# Fitting an antibody to an arginine-rich face of a proline hydroxylase

A proline on the surface of the target, a Streptomyces proline hydroxylase, sits where the heavy and light chains of an antibody Fv meet, with arginines on either side. All structures and binding outcomes here come from calculation, and none from experiment.

Target sequence: MPPPIVRFGPTLNDYRGPGGRLQAARYWRDAEAARAAWQRAGMRPDPIAVSLARLGCAWGTAVAAATIAGRPVFGGTLREIDAGALVHYDDINREFPAGLFDQEVLAQLAFNVWVSVPKPGGASTVWRHRWEPADEQHRQAYGYRRQAVEHCQRVDLTPQLGDALLFNPANFHAAEPNTGRRIAFAFFLGLTTTGQLIAWS

Starting antibody: VH: EVQLQQPGPVLVKPGPSVKISCKASGFTFTDYDIHWVKQSHGKSLEWIGLVDPYDGETYYNQQFKGKATLTVDTSSSTAYMDLNSLTSEDSAVYYCTRTDEKTGTFDVWGTGTTVTVSS VL: QIVLTQSPALMAASPGEKVTITCSVSSSVYSFDFHWYQQKSETSPKPWIYGASNLASGVPVRFSGSGSGTSYSLTISSMEAEDAATYYCQQSYSLPLTFGGGTKLEIK

Predicted complex (target, then binder):
Amino acid sequence: MPPPIVRFGPTLNDYRGPGGRLQAARYWRDAEAARAAWQRAGMRPDPIAVSLARLGCAWGTAVAAATIAGRPVFGGTLREIDAGALVHYDDINREFPAGLFDQEVLAQLAFNVWVSVPKPGGASTVWRHRWEPADEQHRQAYGYRRQAVEHCQRVDLTPQLGDALLFNPANFHAAEPNTGRRIAFAFFLGLTTTGQLIAWS
Amino acid sequence: EVQLQQPGPVLVKPGPSVKISCKASGFTFTDYDIHWVKQSHGKSLEWIGLVDPYDGETYYNQQFKGKATLTVDTSSSTAYMDLNSLTSEDSAVYYCTRTDEKTGTFDVWGTGTTVTVSS
Amino acid sequence: QIVLTQSPALMAASPGEKVTITCSVSSSVYSFDFHWYQQKSETSPKPWIYGASNLASGVPVRFSGSGSGTSYSLTISSMEAEDAATYYCQQSYSLPLTFGGGTKLEIK
Repeated sequence: MPPPIVRFGPTLNDYRGPGGRLQAARYWRDAEAARAAWQRAGMRPDPIAVSLARLGCAWGTAVAAATIAGRPVFGGTLREIDAGALVHYDDINREFPAGLFDQEVLAQLAFNVWVSVPKPGGASTVWRHRWEPADEQHRQAYGYRRQAVEHCQRVDLTPQLGDALLFNPANFHAAEPNTGRRIAFAFFLGLTTTGQLIAWS
Repeated sequence: EVQLQQPGPVLVKPGPSVKISCKASGFTFTDYDIHWVKQSHGKSLEWIGLVDPYDGETYYNQQFKGKATLTVDTSSSTAYMDLNSLTSEDSAVYYCTRTDEKTGTFDVWGTGTTVTVSS
Repeated sequence: QIVLTQSPALMAASPGEKVTITCSVSSSVYSFDFHWYQQKSETSPKPWIYGASNLASGVPVRFSGSGSGTSYSLTISSMEAEDAATYYCQQSYSLPLTFGGGTKLEIK
């Protein structure tokens, strides 16, 4: 039975079309639907808003939304990852090489907070390895087989309820499968050329 | 079932224009760009351009600017390609197509419309 | 625009032979935006290998793809009669989208 609140909030990568073109009609429709559903859920406090406020406080200025032609993107998605995630990396400039946001992103971080944790399983792993051309021999769908990282230093992080993880997504990373429910809300942060942090998901 | 339906073969004289339809069914028409591809006999596939059915915005291969005009009618879930100033070089099979969202490949192709421009 | 150059344009192989088709790309592309299509006579092209190395649904495991940046290949480990077709490479990294010139593969 799919829980209706657990899987909402679009991620821009899921709407990437040929030529690095955002499939905007689908994206904005789904973003508006997700925002409406979030409002109907009535969460108090809003965990995305709390996280952004805390990050802005730590940074020294508020975290802004990434914008496309002045329109703020959806910032923060709930994802249930029970079957795990392949070894992969994230890079908004790789995904959209002609540019996407009104802001220019110099550096990217991934932010996750666990809101449901499995018992056992569901660890997050970050490897000390960044993509290089030789890794393509290990390509598997959107990601890579474990051979790409099998001899690399790694950190394994067991999910704990309410814990946050902040890491560089250019490092290869993965999520372990589990038999329970592994739910996190997640978004990316970008350091812009003006020194402001922006968020997107 | 996801489908793109095109008309059958068209025989035309040099000079006028032809309008080729591409009727979509089985998916939300406004969610996906519709692409057009030309295949001349004995030649490779050439990407003509795309139209976004949501707002009608178009992007053309420079080689086809002025030759092809891409439009949509969202009320009938139909994309159109208008080829003008026909010459024998326009004789080809023309496909409309849509990408698979997971793979990024053209996995749904129209039935193809053979245009023959007679001498 | 990004130009894809396939080699060879035409080849024939006997059953059981290993076949390799190459595609050179004029500027580097992300490998997940590089694809191969198979086309048999009087049909539309079909996705065959996506993201450089992933087999499309229903594609026999004797097919494989590899490459990154500017150099990609499609390999058939052991040629079968049904593999006779034209194969096209294609990039979806930037507009305009472009295809290779095709490699017509015939059975001897």

Numbering runs sequentially along each chain. The proline is target Pro18. Initially, heavy-chain aspartates pair with target Arg21 and Arg29, while light-chain CDR-L1 reaches target Arg16, Arg94 and the stretch from Glu136 to Tyr142. Each variant is built on and compared with the incumbent, the best design so far.

## Variant 1

Changing light-chain glycine 51 to leucine, in CDR-L2, is predicted to be damaging. The glycine only grazes target Arg139, and the leucine finds no lasting partner. Light-chain Ser31 loses its hydrogen bond to Arg139, and light-chain Phe32 shifts from target Ala141 and Tyr142 onto that arginine, suggesting that the added bulk displaces CDR-L1.

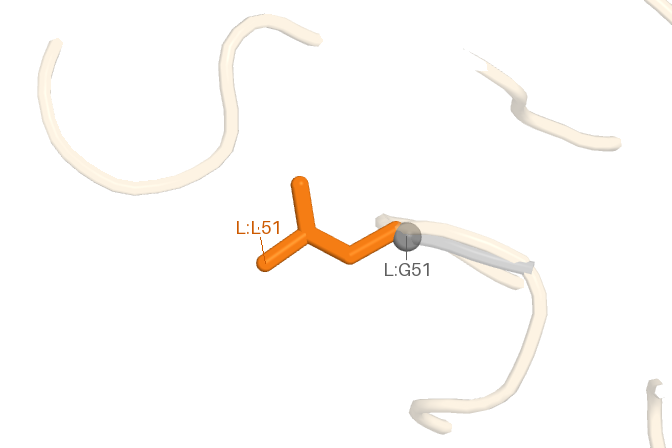
Light-chain glycine 51 (gray, laid onto the new pose) to leucine (orange), with no target residues, elsewhere blue, near enough to draw. Each close-up shows one of several predicted models, with close polar atoms joined by dashes; the discussion ignores those that don't recur across predictions.

## Variant 2

Heavy-chain threonine 99 to valine, with light-chain asparagine 54 to arginine, scores below the incumbent. Valine lies against target Pro18 as threonine does, but arginine drops the asparagine's hydrogen bond to the target Ala141 backbone. Light-chain Ser31 and Phe32 also let go of target Arg139, Ala141 and Tyr142. The light-chain replacement looks the likelier cause, though neither is tested alone.

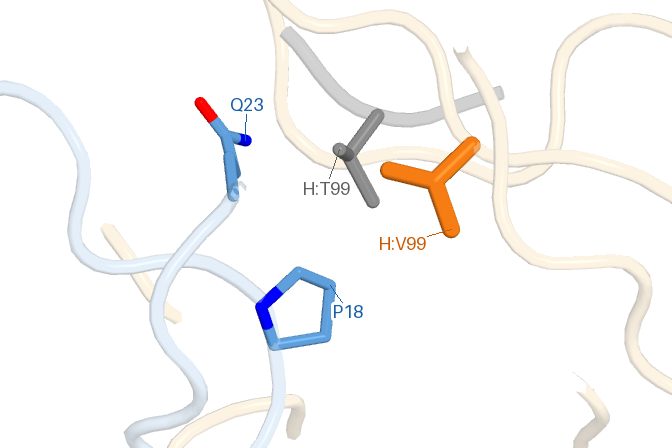
Heavy-chain threonine 99 to valine, with target Pro18 and Gln23.

## Variant 3

The calculation favors light-chain serine 92 to arginine, in CDR-L3, and this becomes the incumbent. Both residues touch target Pro18 and make a backbone hydrogen bond with target Gly19. The new charge sits close to target Arg16, so local chemistry does not explain the gain.

It may come from a rearrangement across the interface. Heavy-chain Asp52 switches from target Arg21 to Arg26, and heavy-chain Tyr54 settles against Arg26 and Arg29, while heavy-chain Asp31 gives up its packing and salt bridge with those two.

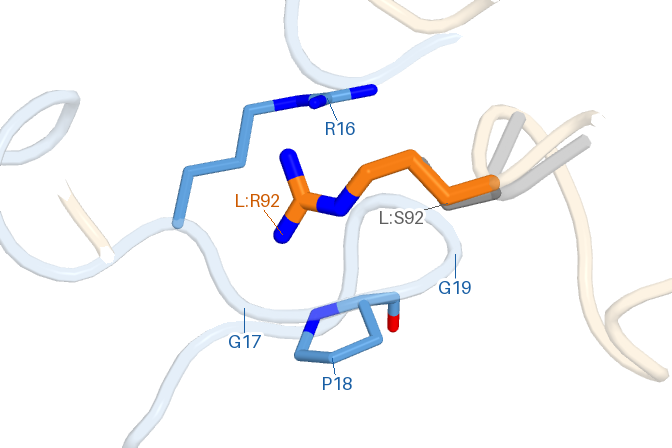
Light-chain serine 92 to arginine, with target Arg16, Pro18 and Gly19.

## Variant 4

Light-chain serine 31 to aspartate is predicted to destabilize the complex severely. The serine hydrogen-bonds to both target Glu136 and Arg139, as a hydroxyl that can donate and accept is suited to do. The variant has no reliable docking, but a carboxylate would plausibly be repelled by the glutamate.

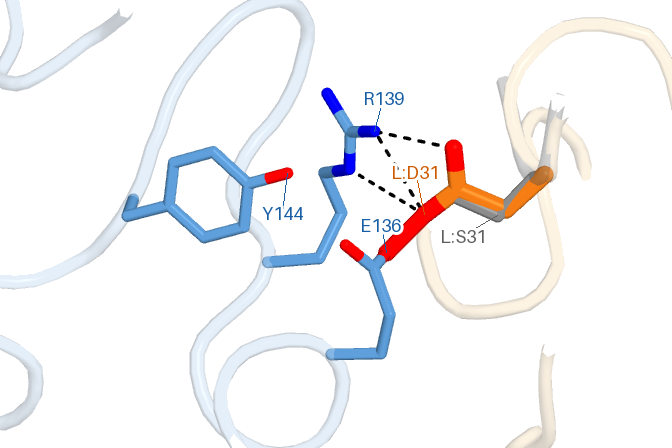
Light-chain serine 31 to aspartate, with target Glu136 and Arg139.

## Variant 5

Heavy-chain glycine 104 to histidine, in CDR-H3, is predicted to be tolerated, scoring about level with the incumbent. Glycine makes no steady contact and histidine only brushes target Arg16, apparently too little to matter. The replacement is not kept.

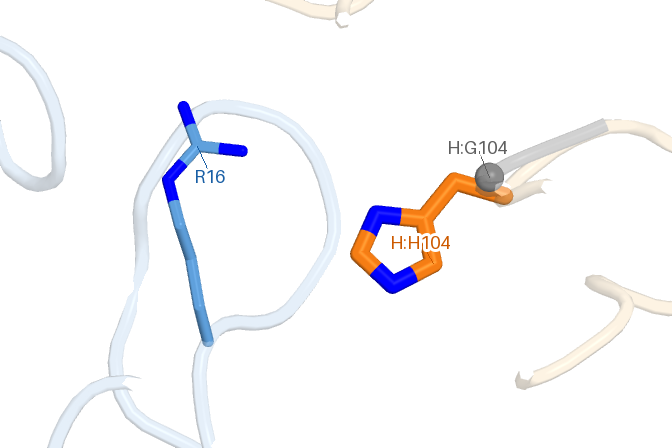
Heavy-chain glycine 104 to histidine, with target Arg16.

## Variant 6

Heavy-chain aspartate 52 to isoleucine, together with light-chain phenylalanine 32 to tryptophan, is strongly disfavored by the calculation. Isoleucine cannot make the aspartate's salt bridge with target Arg26, and tryptophan may be too large for the phenylalanine's place against target Ala141 and Tyr142. The modelled arrangement is uncertain, and either could be responsible.

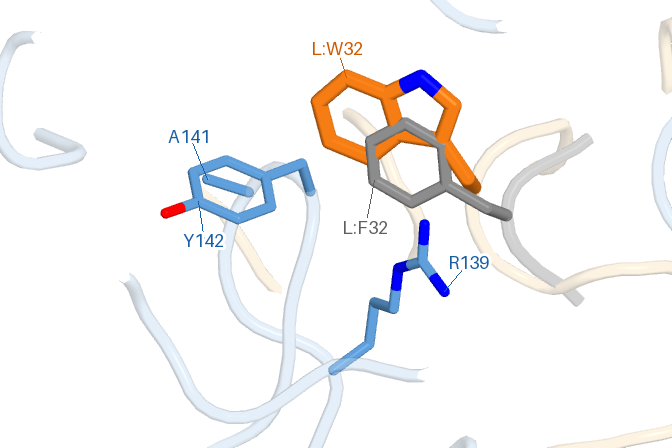
Light-chain phenylalanine 32 to tryptophan, with target Arg139, Ala141 and Tyr142.

## Variant 7

With heavy-chain tyrosine 32 to lysine, in CDR-H1, the predicted outcome is essentially unchanged. Each side chain merely skims target Arg26, which probably explains why even a positive charge passes here. The incumbent stays.

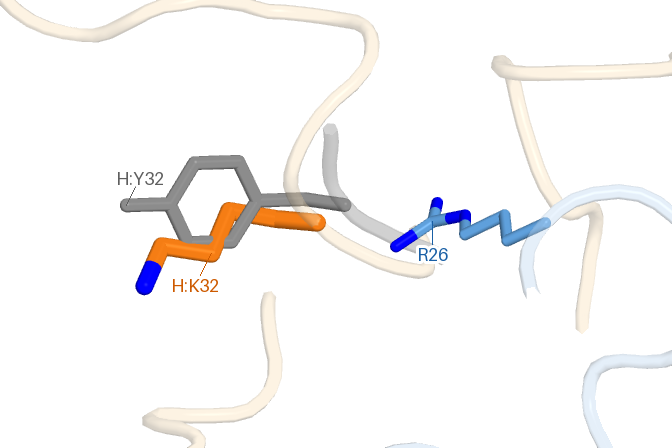
Heavy-chain tyrosine 32 to lysine, with target Arg26.

## Variant 8

Two heavy-chain replacements, aspartate 31 to tryptophan and leucine 50 to glycine, score far below the incumbent. The aspartate has a backbone hydrogen bond to target Arg26, and the leucine lightly touches target Arg21. No dependable placement emerges. Added bulk in CDR-H1 or a cavity in CDR-H2 could each be the cause.

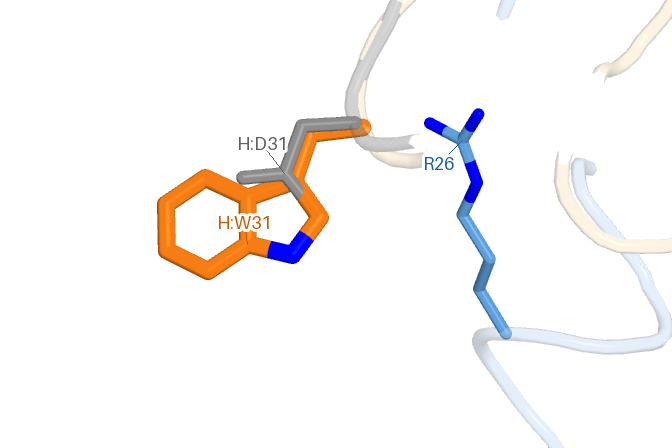
Heavy-chain aspartate 31 to tryptophan, laid onto the earlier pose, with target Arg26.

## Variant 9

Light-chain aspartate 33 to tyrosine is predicted to be very damaging. The aspartate forms a salt bridge with target Arg16, which a bulky neutral ring cannot reproduce. The variant cannot be placed with confidence, so the likely importance of that pair is inferred from the incumbent.

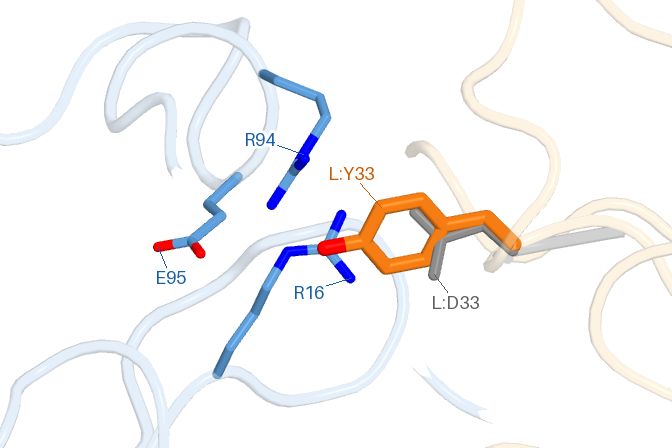
Light-chain aspartate 33 to tyrosine, laid onto the earlier pose, with target Arg16, Arg94 and Glu95.

## Variant 10

Light-chain serine 94 to leucine, in CDR-L3, is predicted to be advantageous and joins Arg92 in the new incumbent. Serine scarcely reaches target Gly19, whereas leucine extends to target Pro97 and Ala98. Covering that small nonpolar patch is the probable source of the gain.

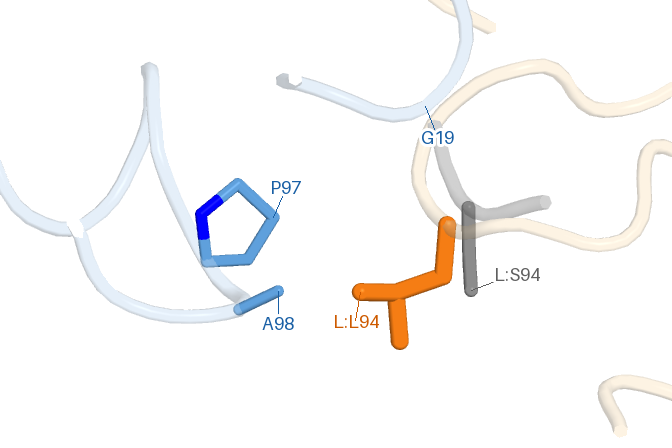
Light-chain serine 94 to leucine, with target Gly19, Pro97 and Ala98.

## Variant 11

Light-chain serine 31 to aspartate, now alongside Leu94, again scores far below the incumbent. This time the model shows the carboxylate pressed against target Glu136, with the serine's hydrogen bonds to Glu136 and Arg139 gone. That supports repulsion as an explanation, despite the nearby arginine.

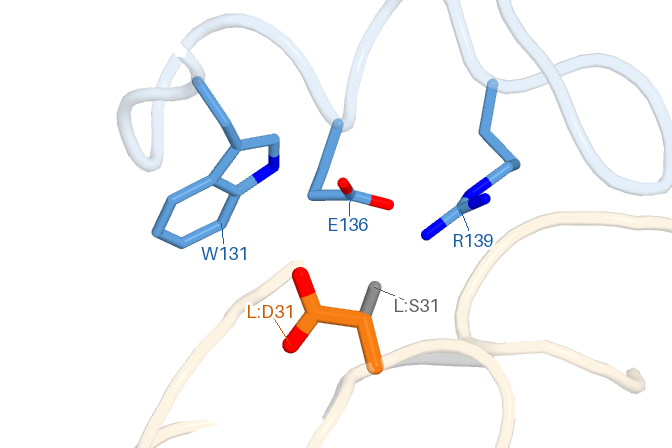
Light-chain serine 31 to aspartate, with target Trp131, Glu136 and Arg139.

## Variant 12

The calculation heavily disfavors heavy-chain aspartate 33 to lysine combined with light-chain leucine 95 to tryptophan. In the incumbent, the aspartate pairs with target Arg26 and the leucine rests on target Gly19. Charge reversal among arginines and crowding at the glycine are both plausible causes, but no trustworthy structure is available to separate them.

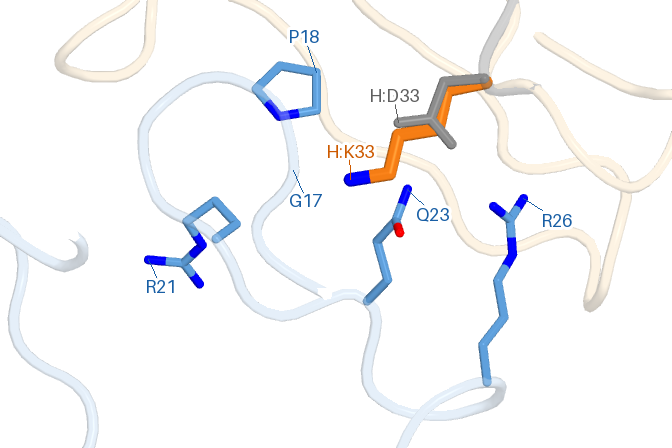
Heavy-chain aspartate 33 to lysine, laid onto the earlier pose, with target Pro18, Arg21 and Arg26.

## Variant 13

Light-chain tyrosine 30 to phenylalanine plus light-chain tyrosine 93 to histidine is predicted to destabilize the complex greatly. The new rings keep the old partners, target Arg94 and Pro97 respectively. However, light-chain Phe32 moves from target Ala141 and Tyr142 toward Arg94 and Arg139, and light-chain Asn54 loses its bond to Ala141. One or both tyrosines may help seat the light chain.

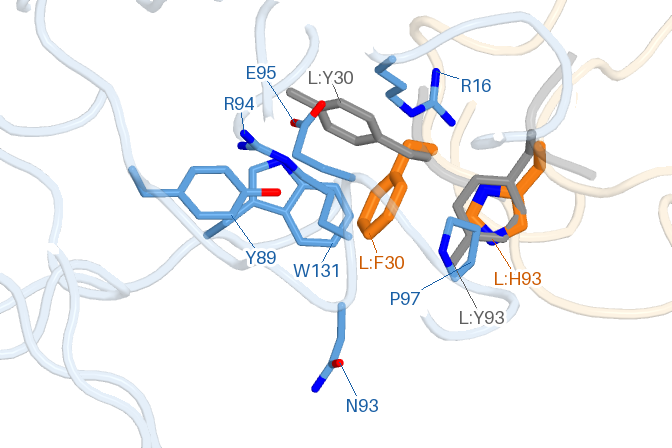
Light-chain tyrosine 30 to phenylalanine and tyrosine 93 to histidine, with target Arg94 and Pro97.

## Variant 14

Light-chain leucine 94 to asparagine scores well below the incumbent, a large drop. Similar in size but polar, asparagine only grazes target Gly19 and Pro97 and leaves Ala98. The patch evidently prefers a hydrophobic partner.

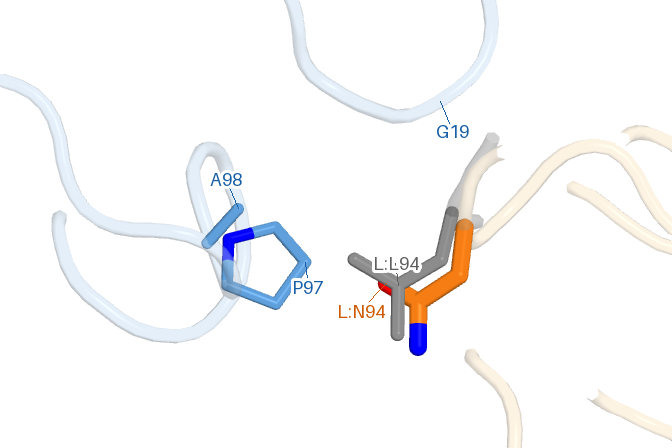
Light-chain leucine 94 to asparagine, with target Gly19, Pro97 and Ala98.

## Variant 15

A large predicted loss follows from light-chain leucine 95 to arginine. Leucine lies on target Gly19, and the variant finds no convincing fit. A long cationic side chain is presumably hard to accommodate so near target Arg21.

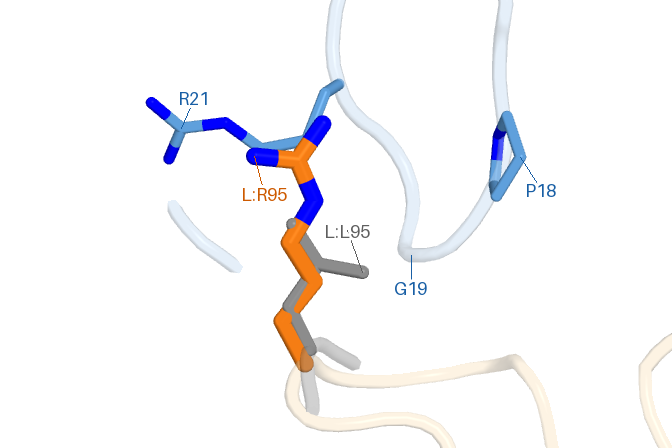
Light-chain leucine 95 to arginine, laid onto the earlier pose, with target Pro18, Gly19 and Arg21.

## Variant 16

Heavy-chain tyrosine 32 to tryptophan, with light-chain leucine 94 to isoleucine, is disfavored by the calculation. Tryptophan stays at the fringe of target Arg26, while isoleucine keeps target Pro97 but misses Ala98. Light-chain Tyr30 gains a hydrogen bond to target Arg139, and heavy-chain Leu50 shifts from target Pro18 to Arg21. Isoleucine's different branching may account for the loss, though it is not isolated.

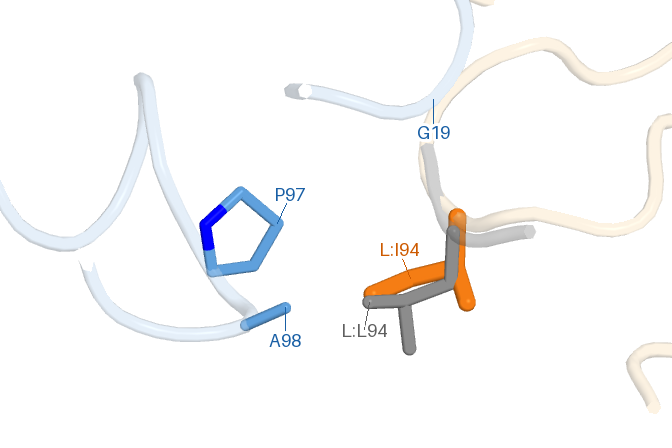
Light-chain leucine 94 to isoleucine, with target Gly19, Pro97 and Ala98.

## Variant 17

Heavy-chain tyrosine 54 to phenylalanine, with light-chain arginine 92 to valine, is predicted to stabilize the complex, and both are carried forward. Phenylalanine still covers target Ala25, Arg26 and Arg29, without the hydrogen bond to Arg29. Valine keeps the backbone bond to target Gly19 and removes the positive charge beside Arg16.

Heavy-chain Thr99 gains contact with target Pro18, heavy-chain Leu50 moves from Pro18 to Arg21, and light-chain Tyr30 bonds to target Arg139. Relief of repulsion is a reasonable reading, but neither replacement can be credited alone.

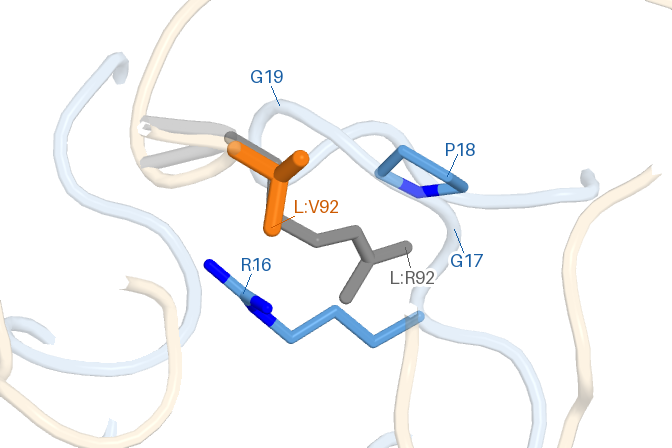
Light-chain arginine 92 to valine, with target Arg16, Pro18 and Gly19.

## What this target wants

The best design is variant 17, with heavy-chain Phe54 and light-chain Val92 and Leu94. It scores far above the start, and its interface is modelled with confidence.

Final antibody: VH: EVQLQQPGPVLVKPGPSVKISCKASGFTFTDYDIHWVKQSHGKSLEWIGLVDPFDGETYYNQQFKGKATLTVDTSSSTAYMDLNSLTSEDSAVYYCTRTDEKTGTFDVWGTGTTVTVSS VL: QIVLTQSPALMAASPGEKVTITCSVSSSVYSFDFHWYQQKSETSPKPWIYGASNLASGVPVRFSGSGSGTSYSLTISSMEAEDAATYYCQQVYLLPLTFGGGTKLEIK

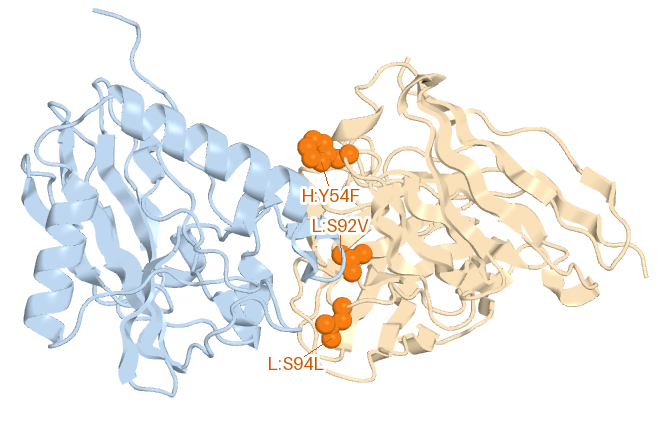
The final complex, with target pale blue, antibody pale orange and side chains that differ from the start as orange spheres.

The predictions favor carboxylates facing the target's arginines: light-chain Asp33 at Arg16, heavy-chain Asp33 at Arg21, and heavy-chain Asp52 at Arg21 and Arg26. Only the first is tested alone. Light-chain position 31, which also faces target Glu136, does better with a neutral hydroxyl than an acid.

Nonpolar contact carries much of the rest. The calculations prefer light-chain leucines at 94, on target Pro97 and Ala98, and at 95, on Gly19. Target Pro18 is held by heavy-chain His35 and Thr99 and light-chain Leu97, and an aromatic ring at heavy-chain 54 covers the Ala25 to Arg29 helix. Light-chain position 92 bonds through its backbone and accepts quite different side chains.

The predictions argue against a polar residue at light-chain 94, arginine at light-chain 95 and bulk at light-chain 51, and for retaining light-chain Tyr30, Tyr93 and Asn54. Above all, they favor keeping light-chain Phe32 against target Ala141 and Tyr142, since every variant seen to shift it away scores lower.